# Side-chain substitutions in a nanobody directed at a DUF6455 family protein

A largely helical surface that mixes hydrocarbon with charged and polar groups poses a chemical problem: a binder must bury the former without depriving the latter of partners. Here that surface belongs to a DUF6455 family protein from an unclassified Cognatishimia, possibly a single domain of it, and the binder is a nanobody.

Target sequence: MPDRETLQKHVYLFDTMSEKLGHDMQQHTLDGDVSIDALTNAVVRCSQCGHADDCAAKLNAARNLSQPPAYCQNKALFKTL

Starting nanobody: QVQLVESGGGLVQAGGSLKVSCAASGRFFSLYHMAWFRQAPGKEREFVSGITSDGSTIYADSVKGRFTISRDNTKNTVSLQMDSLKPEDTAVYYCAAIFVLYGLTSDSDDYDYWGQGTQVTVSS

The predicted pose of the binder on its target:
Amino acid sequence: MPDRETLQKHVYLFDTMSEKLGHDMQQHTLDGDVSIDALTNAVVRCSQCGHADDCAAKLNAARNLSQPPAYCQNKALFKTL
Amino acid sequence: QVQLVESGGGLVQAGGSLKVSCAASGRFFSLYHMAWFRQAPGKEREFVSGITSDGSTIYADSVKGRFTISRDNTKNTVSLQMDSLKPEDTAVYYCAAIFVLYGLTSDSDDYDYWGQGTQVTVSS
């Protein structure tokens, strides 16, 4: 289990990535398109990525993204949406 | 970062009712279990009630049957309806959030985010 500080950081990174890709993940959960378990697993995958600093820099530099960075552990999730 | 803001506190007579609410900023409200704690002067912060992200509730024995916790994930709010209030319920009420993987708990040290609190005063 990642420590709490690491999880908090990656909740933020995952949320920001989702937004830049044009996905409202909370709305997806309300619509039944994605489960809470899927989102928690996505945050854990994000915490295991190893590219957090580069990911943060890309997210800060871009208003929108058409696709996640190649290293993103959540590419498959984003494709299902 | 989640920010929590409580509202709805005030002065109420014993036997009365009051509803306190907590507004959460951020889109990941569904990833958190939510809880209400309270702290009376000179006492430690104590657990009042909690609600899981999917809606299961727990209550401290001292408030069961009188208090009702609810959440609205579309509005990012958690509320505590307090009925049959007693002077012993007088306290600052705090909203708190914990990431769902850690589970809902009565230990205040386990919570990741806290509001600033709202005062509830119950007069006899």

All structures and changes in binding come from computation, not experiment. Numbering is sequential along each chain and follows no antibody scheme. Each candidate carries substitutions in the binder and is compared with the working design, the best so far.

## 1. Candidate p.Phe28Trp

With p.Phe28Trp in CDR1, predicted binding holds steady. Phenylalanine rests against target Phe14, Asp15 and Met25, whereas tryptophan meets target Val11 and Asp15, hydrogen-bonding to the latter. Binder Phe29 also loses its backbone bond to target Gln26, so gains and losses may cancel.

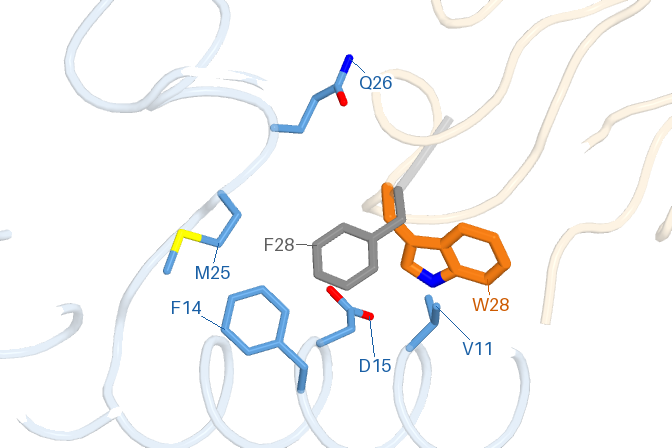
The p.Phe28Trp site with target Val11, Phe14, Asp15, Met25 and Gln26, showing the old side chain in gray, the new in orange and target residues in blue. Only one of the repeated predictions is pictured each time, with dashes for its possible hydrogen bonds; a bond that most other predictions lack is treated as absent in the text.

## 2. Candidate p.Arg27Ile

Between the working design and p.Arg27Ile, neither is predicted to bind better. This CDR1 arginine forms salt bridges with target Asp15 and Glu19, while isoleucine makes no lasting contact. The bridges may be worth little because water competes for the charges.

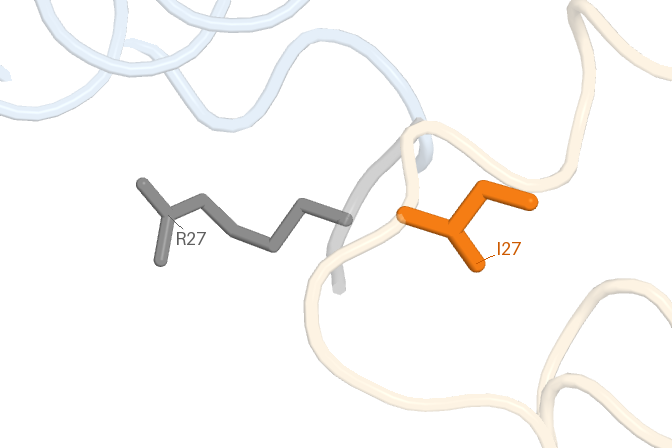
The p.Arg27Ile site, with the old binder overlaid on the new pose and no target residue near enough to draw.

## 3. Candidate p.Ser30Gln

With p.Ser30Gln in CDR1, the binder is expected to match the working design. Serine bonds through its backbone to target Gln26; the longer glutamine instead hydrogen-bonds to target Thr29 and reaches Ile36. Binder Phe29 also loses its bond to Gln26, suggesting an even exchange.

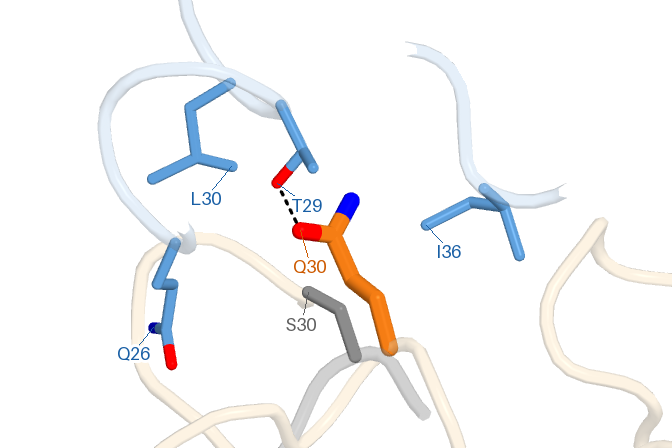
The p.Ser30Gln site with target Gln26, Thr29, Leu30 and Ile36.

## 4. Candidate p.Leu101Phe

In CDR3, p.Leu101Phe leaves predicted affinity about as it is. The ring keeps leucine's contacts with target Met1 and Thr40 and adds Leu7 and Val44, while binder Tyr102 stops resting on Met1. There seems to be room for bulk, but no reward.

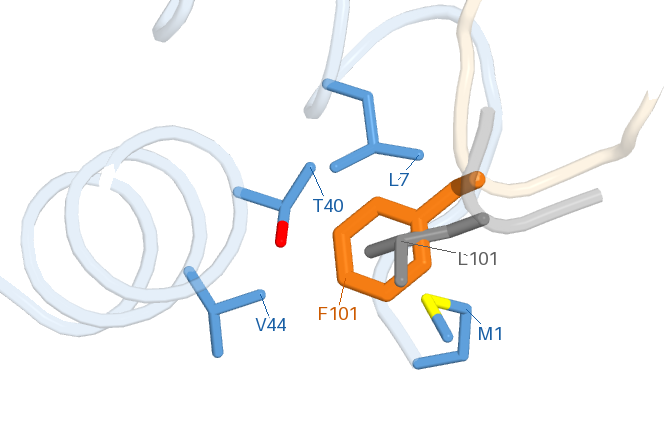
The p.Leu101Phe site with target Met1, Leu7, Thr40 and Val44.

## 5. Candidate p.Asp112Tyr

The p.Asp112Tyr variant binds much the same in the model. A CDR3 salt bridge with target Arg4 gives way to packing against Arg4 and Gln8, which may compensate. Binder Tyr113 gains a hydrogen bond to target Gln8, while framework Asn76 loses one to target Gln26.

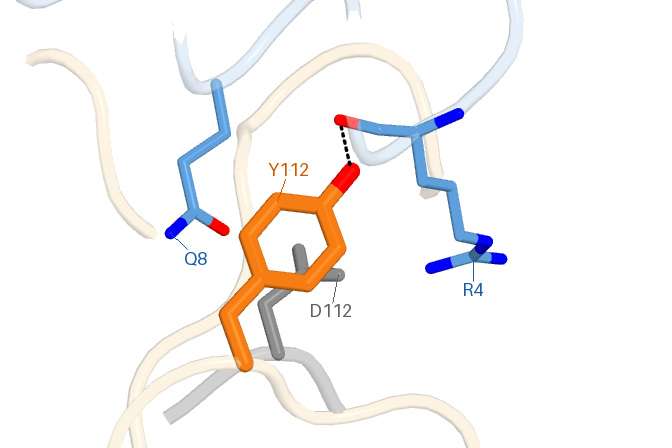
The p.Asp112Tyr site with target Arg4 and Gln8.

## 6. Candidate p.Phe28Leu/p.Tyr102Phe

With p.Phe28Leu/p.Tyr102Phe, predicted binding improves, and this becomes the working design. In CDR1, Leu28 keeps target Asp15 but loses Phe14 and Met25. In CDR3, Phe102 keeps target Arg4 and Leu7, but loses Met1 and, lacking a hydroxyl, the bond to the Pro2 backbone. These thinner contacts do not explain the gain, and this candidate cannot separate the substitutions.

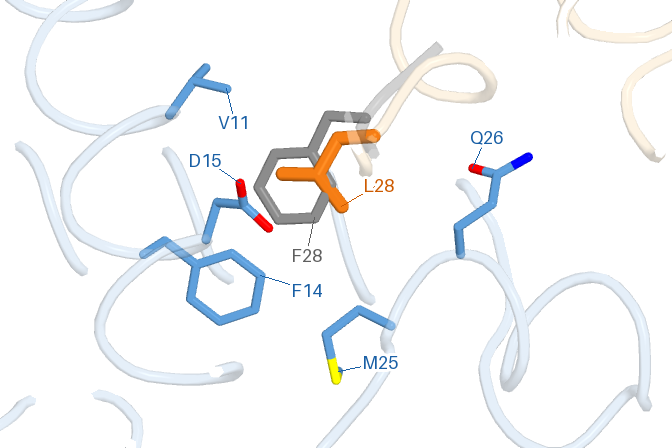
The p.Phe28Leu site with target Val11, Phe14, Asp15, Met25 and Gln26.

## 7. Candidate p.Tyr32Val

Of p.Tyr32Val and the working design, the latter is the better predicted binder. The CDR1 tyrosine only grazes target Val11, and valine has no consistent partner. So small a contact hardly explains the loss; the ring may support the binder's own loops.

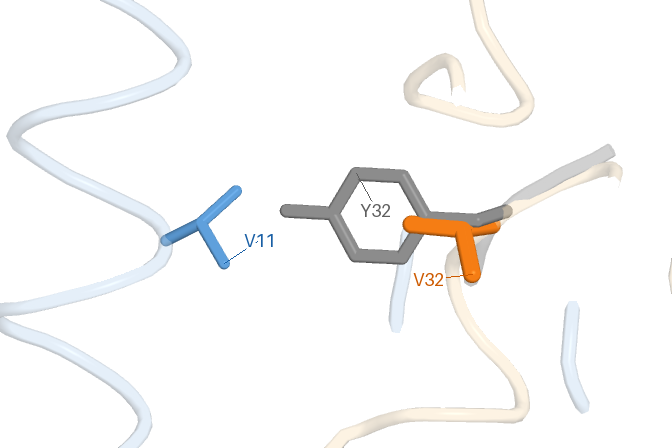
The p.Tyr32Val site with target Val11.

## 8. Candidate p.Asp110Val/p.Tyr113Leu

With p.Asp110Val/p.Tyr113Leu in CDR3, the binder is computed to equal the working design. Val110 retains the backbone bond to target Arg4 and adds packing there, while Leu113 settles against target Gln8, which tyrosine only brushes. A backbone bond needs no particular side chain, which may explain the tolerance at 110.

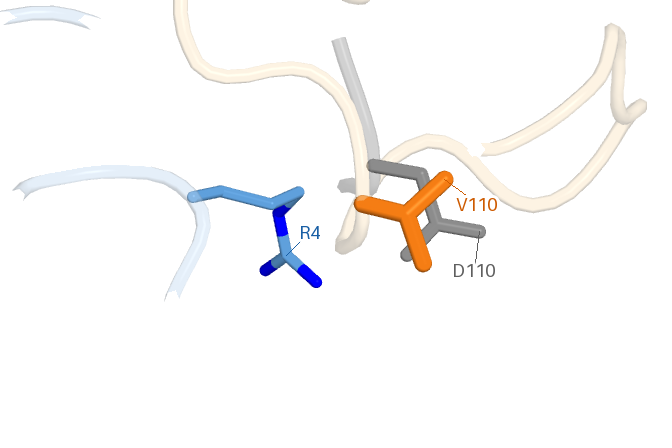
The p.Asp110Val site with target Arg4.

## 9. Candidate p.Phe29Val

In CDR1, p.Phe29Val improves predicted affinity and is carried forward. Both residues bond to target Gln26 through the backbone, so the effect is probably indirect. Binder Arg27, Leu28 and Leu31 gain packing with target Tyr12, Met25 and Ile36 respectively, although some contacts elsewhere lapse. The smaller, branched side chain may let the loop seat better.

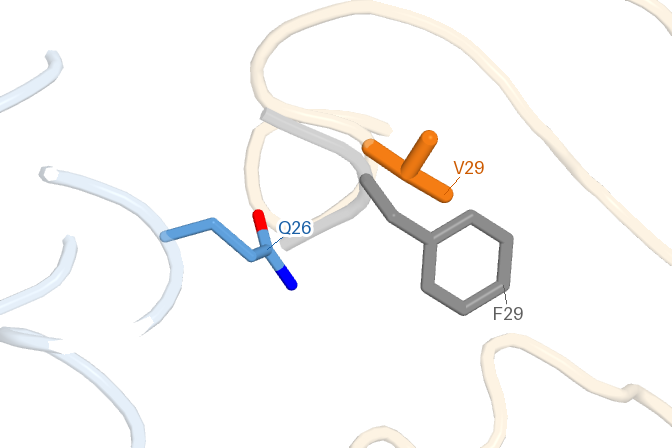
The p.Phe29Val site with target Gln26.

## 10. Candidate p.Ile98Met

The p.Ile98Met variant binds worse in the model. Both side chains at this CDR3 position scarcely reach target Arg4, and other residues even gain contacts, so the interface offers no explanation. Branched isoleucine may brace the loop better than flexible methionine.

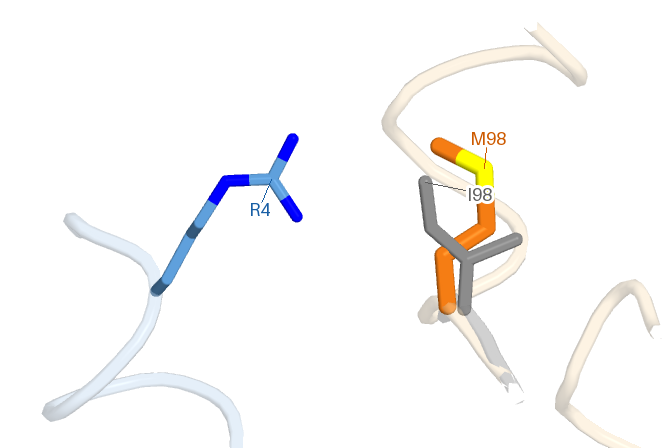
The p.Ile98Met site with target Arg4.

## 11. Candidate p.Ser30Asn/p.Phe102Glu

Under p.Ser30Asn/p.Phe102Glu, predicted binding stays level. Asn30 trades serine's hydrogen bonds with target Gln26 for packing there and a bond to target Thr29. Glu102 gives up target Met1 and Leu7 and lies against Arg4 without forming a salt bridge. Binder Tyr32 gains a bond to target Gln8, and opposing effects could be hidden.

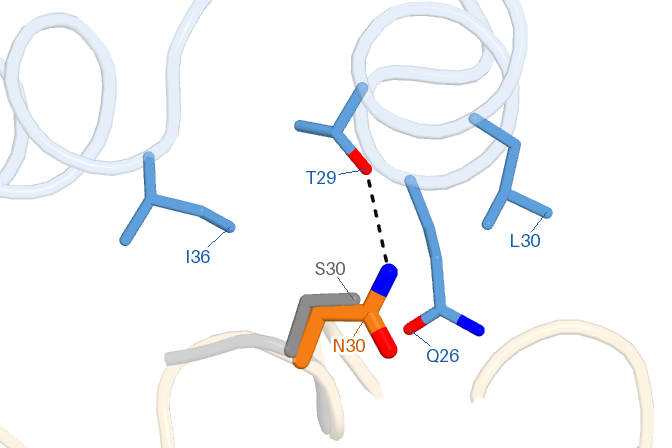
The p.Ser30Asn site with target Gln26, Thr29, Leu30 and Ile36.

## 12. Candidate p.Phe99Ile

Set against p.Phe99Ile, the working design is predicted to bind better. This CDR3 phenylalanine covers target Leu7, Val11 and Val43, whereas isoleucine only skims the first two. Binder Leu31 and Leu101 pick up nearby contacts, but apparently cannot replace a broad ring on this nonpolar patch.

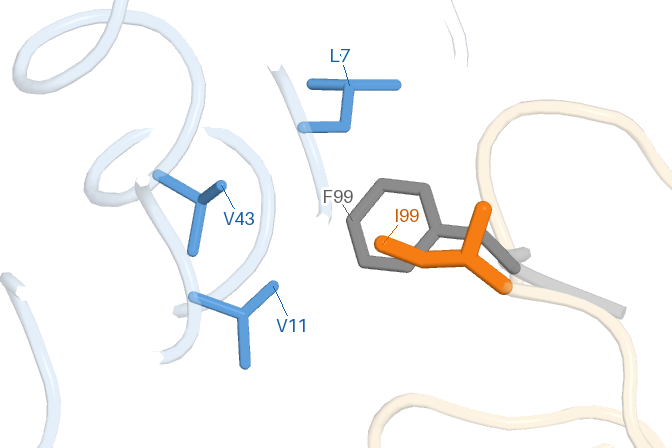
The p.Phe99Ile site with target Leu7, Val11 and Val43.

## 13. Candidate p.Ser30Ile

With p.Ser30Ile in place, the binder is predicted to outperform the working design, and replaces it. Isoleucine gives up serine's side-chain bond to target Gln26 but keeps the backbone bond, and nestles against target Gln26, Thr29 and Ile36. Framework Asn73 regains a backbone bond to Gln26. Glutamine also reaches Ile36, without benefit, so the advantage probably lies in adding nonpolar packing while preserving the backbone bond.

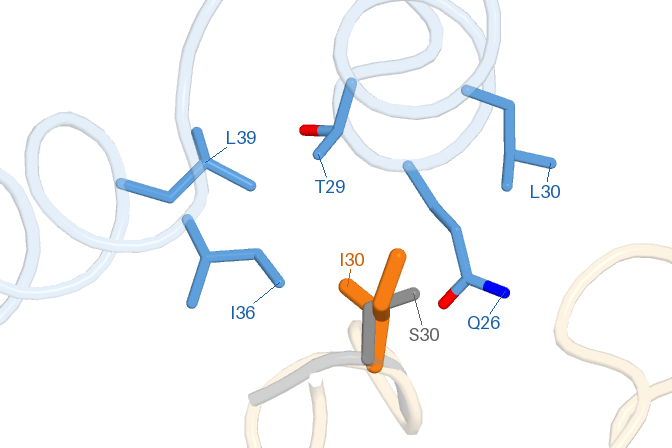
The p.Ser30Ile site with target Gln26, Thr29, Leu30, Ile36 and Leu39.

## 14. Candidate p.Leu28Met/p.Ile30Pro

Together, p.Leu28Met/p.Ile30Pro sharply weaken predicted affinity. Leu28 by now touches target Val11, Phe14, Asp15, Met25 and Gln26, and methionine keeps all but the last. Pro30 loses target Thr29 and Ile36, and the backbone bonds from binder positions 29 and 30 to Gln26 vanish. Proline, which lacks an amide hydrogen and constrains the loop, is a plausible cause but is not isolated.

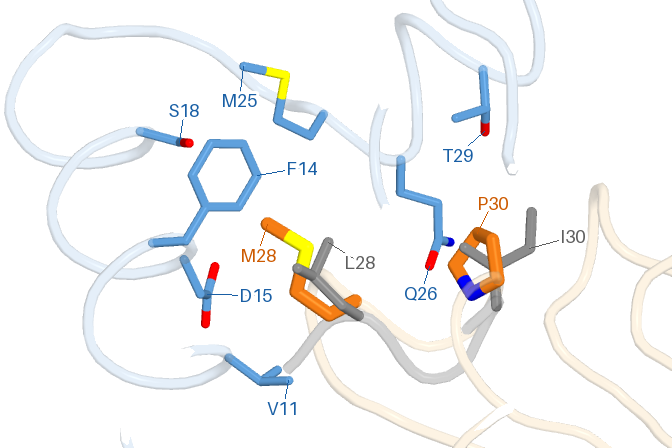
The p.Leu28Met/p.Ile30Pro sites with target Val11, Phe14, Asp15, Ser18, Met25, Gln26 and Thr29.

## 15. Candidate p.Leu28Ile/p.Ile30Ser

The p.Leu28Ile/p.Ile30Ser variant binds far worse in the model. Ile28 loses target Val11 and Gln26, while Ser30 hydrogen-bonds to Gln26 but abandons target Thr29 and Ile36. Undoing the earlier gain at 30 probably accounts for some of the loss, and branching beside the backbone at 28 may add to it.

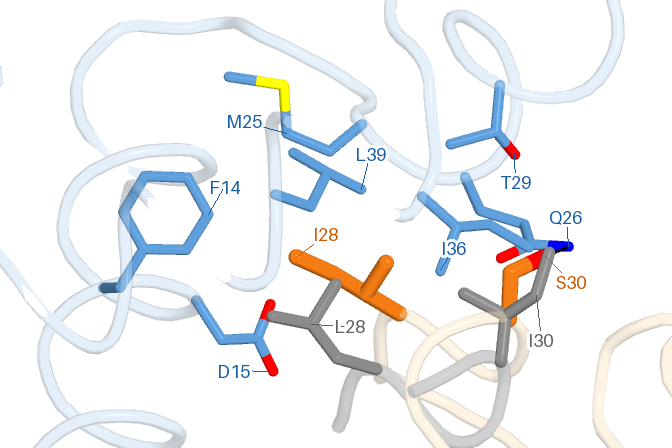
The p.Leu28Ile/p.Ile30Ser sites with target Phe14, Asp15, Met25, Gln26, Thr29, Ile36 and Leu39.

## 16. Candidate p.Phe102Tyr

With p.Phe102Tyr, predicted binding is essentially unchanged. Both rings lie against target Met1, Arg4 and Leu7. The hydroxyl restores the bond to the target's Pro2 backbone, while binder Asp112 loses one to target Gln8. This indifference suggests that Leu28 drove the gain in candidate 6, although the surrounding sequence now differs.

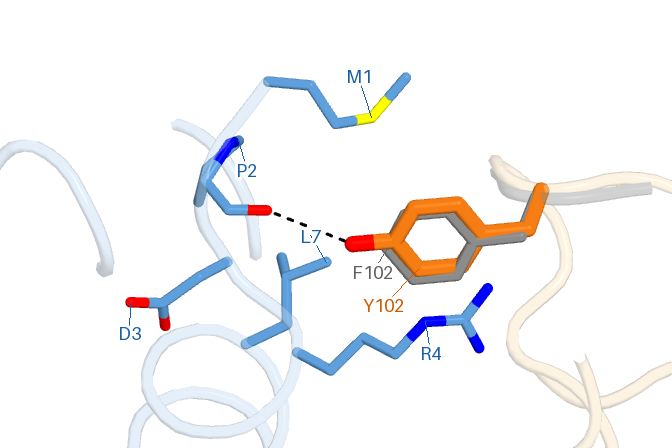
The p.Phe102Tyr site with target Met1, Pro2, Asp3, Arg4 and Leu7.

## 17. Candidate p.Leu31Gln

Compared with p.Leu31Gln, the working design is by far the better predicted binder. Both CDR1 side chains touch target Leu39, but glutamine brings an amide to this hydrophobic spot, probably shedding water without gaining a hydrogen bond. Binder Arg27 also loses target Tyr12 and Thr16, and binder Phe99 loses target Thr40.

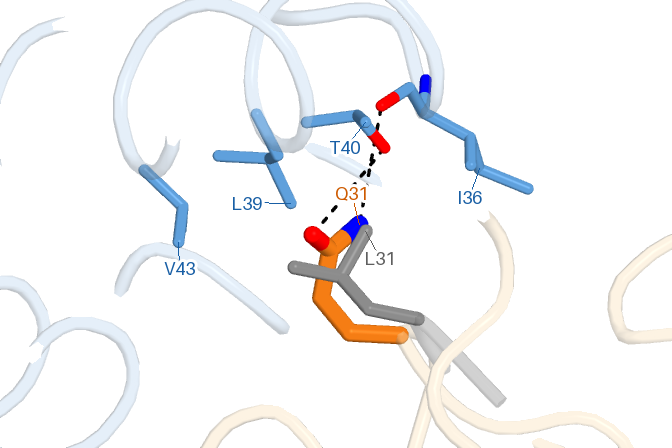
The p.Leu31Gln site with target Ile36, Leu39, Thr40 and Val43.

## What the predictions favor

The best design overall carries p.Phe28Leu/p.Phe29Val/p.Ser30Ile/p.Tyr102Phe. Its interface is modelled with confidence, and it is predicted to bind far better than the starting nanobody.

Final sequence: QVQLVESGGGLVQAGGSLKVSCAASGRLVILYHMAWFRQAPGKEREFVSGITSDGSTIYADSVKGRFTISRDNTKNTVSLQMDSLKPEDTAVYYCAAIFVLFGLTSDSDDYDYWGQGTQVTVSS

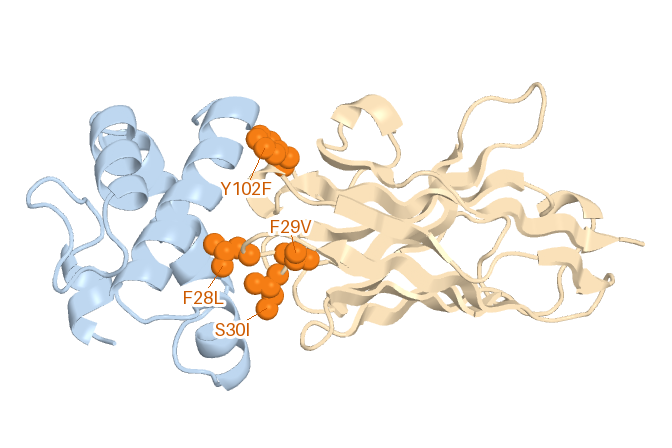
The final complex, with the target pale blue, the binder pale orange and the substituted side chains as orange spheres.

The predictions favor an aliphatic CDR1: leucine at 28 beside target Phe14 and Met25, valine at 29, isoleucine at 30 against target Thr29 and Ile36, and leucine at 31 on target Leu39. The backbone at 29 and 30 should remain free to bond with target Gln26. In CDR3, they favor phenylalanine at 99 over target Leu7, Val11 and Val43. Binder Tyr32 and Ile98 are worth keeping despite their slight contacts.

The salt bridges from binder positions 27 and 112 appear individually dispensable, and neither extra bulk at 101 nor a hydroxyl at 102 brings a predicted gain. The changes to avoid are a polar residue at 31, loss of the ring at 32 or 99, methionine at 98, and the tested pairs that replace Leu28 and Ile30 together.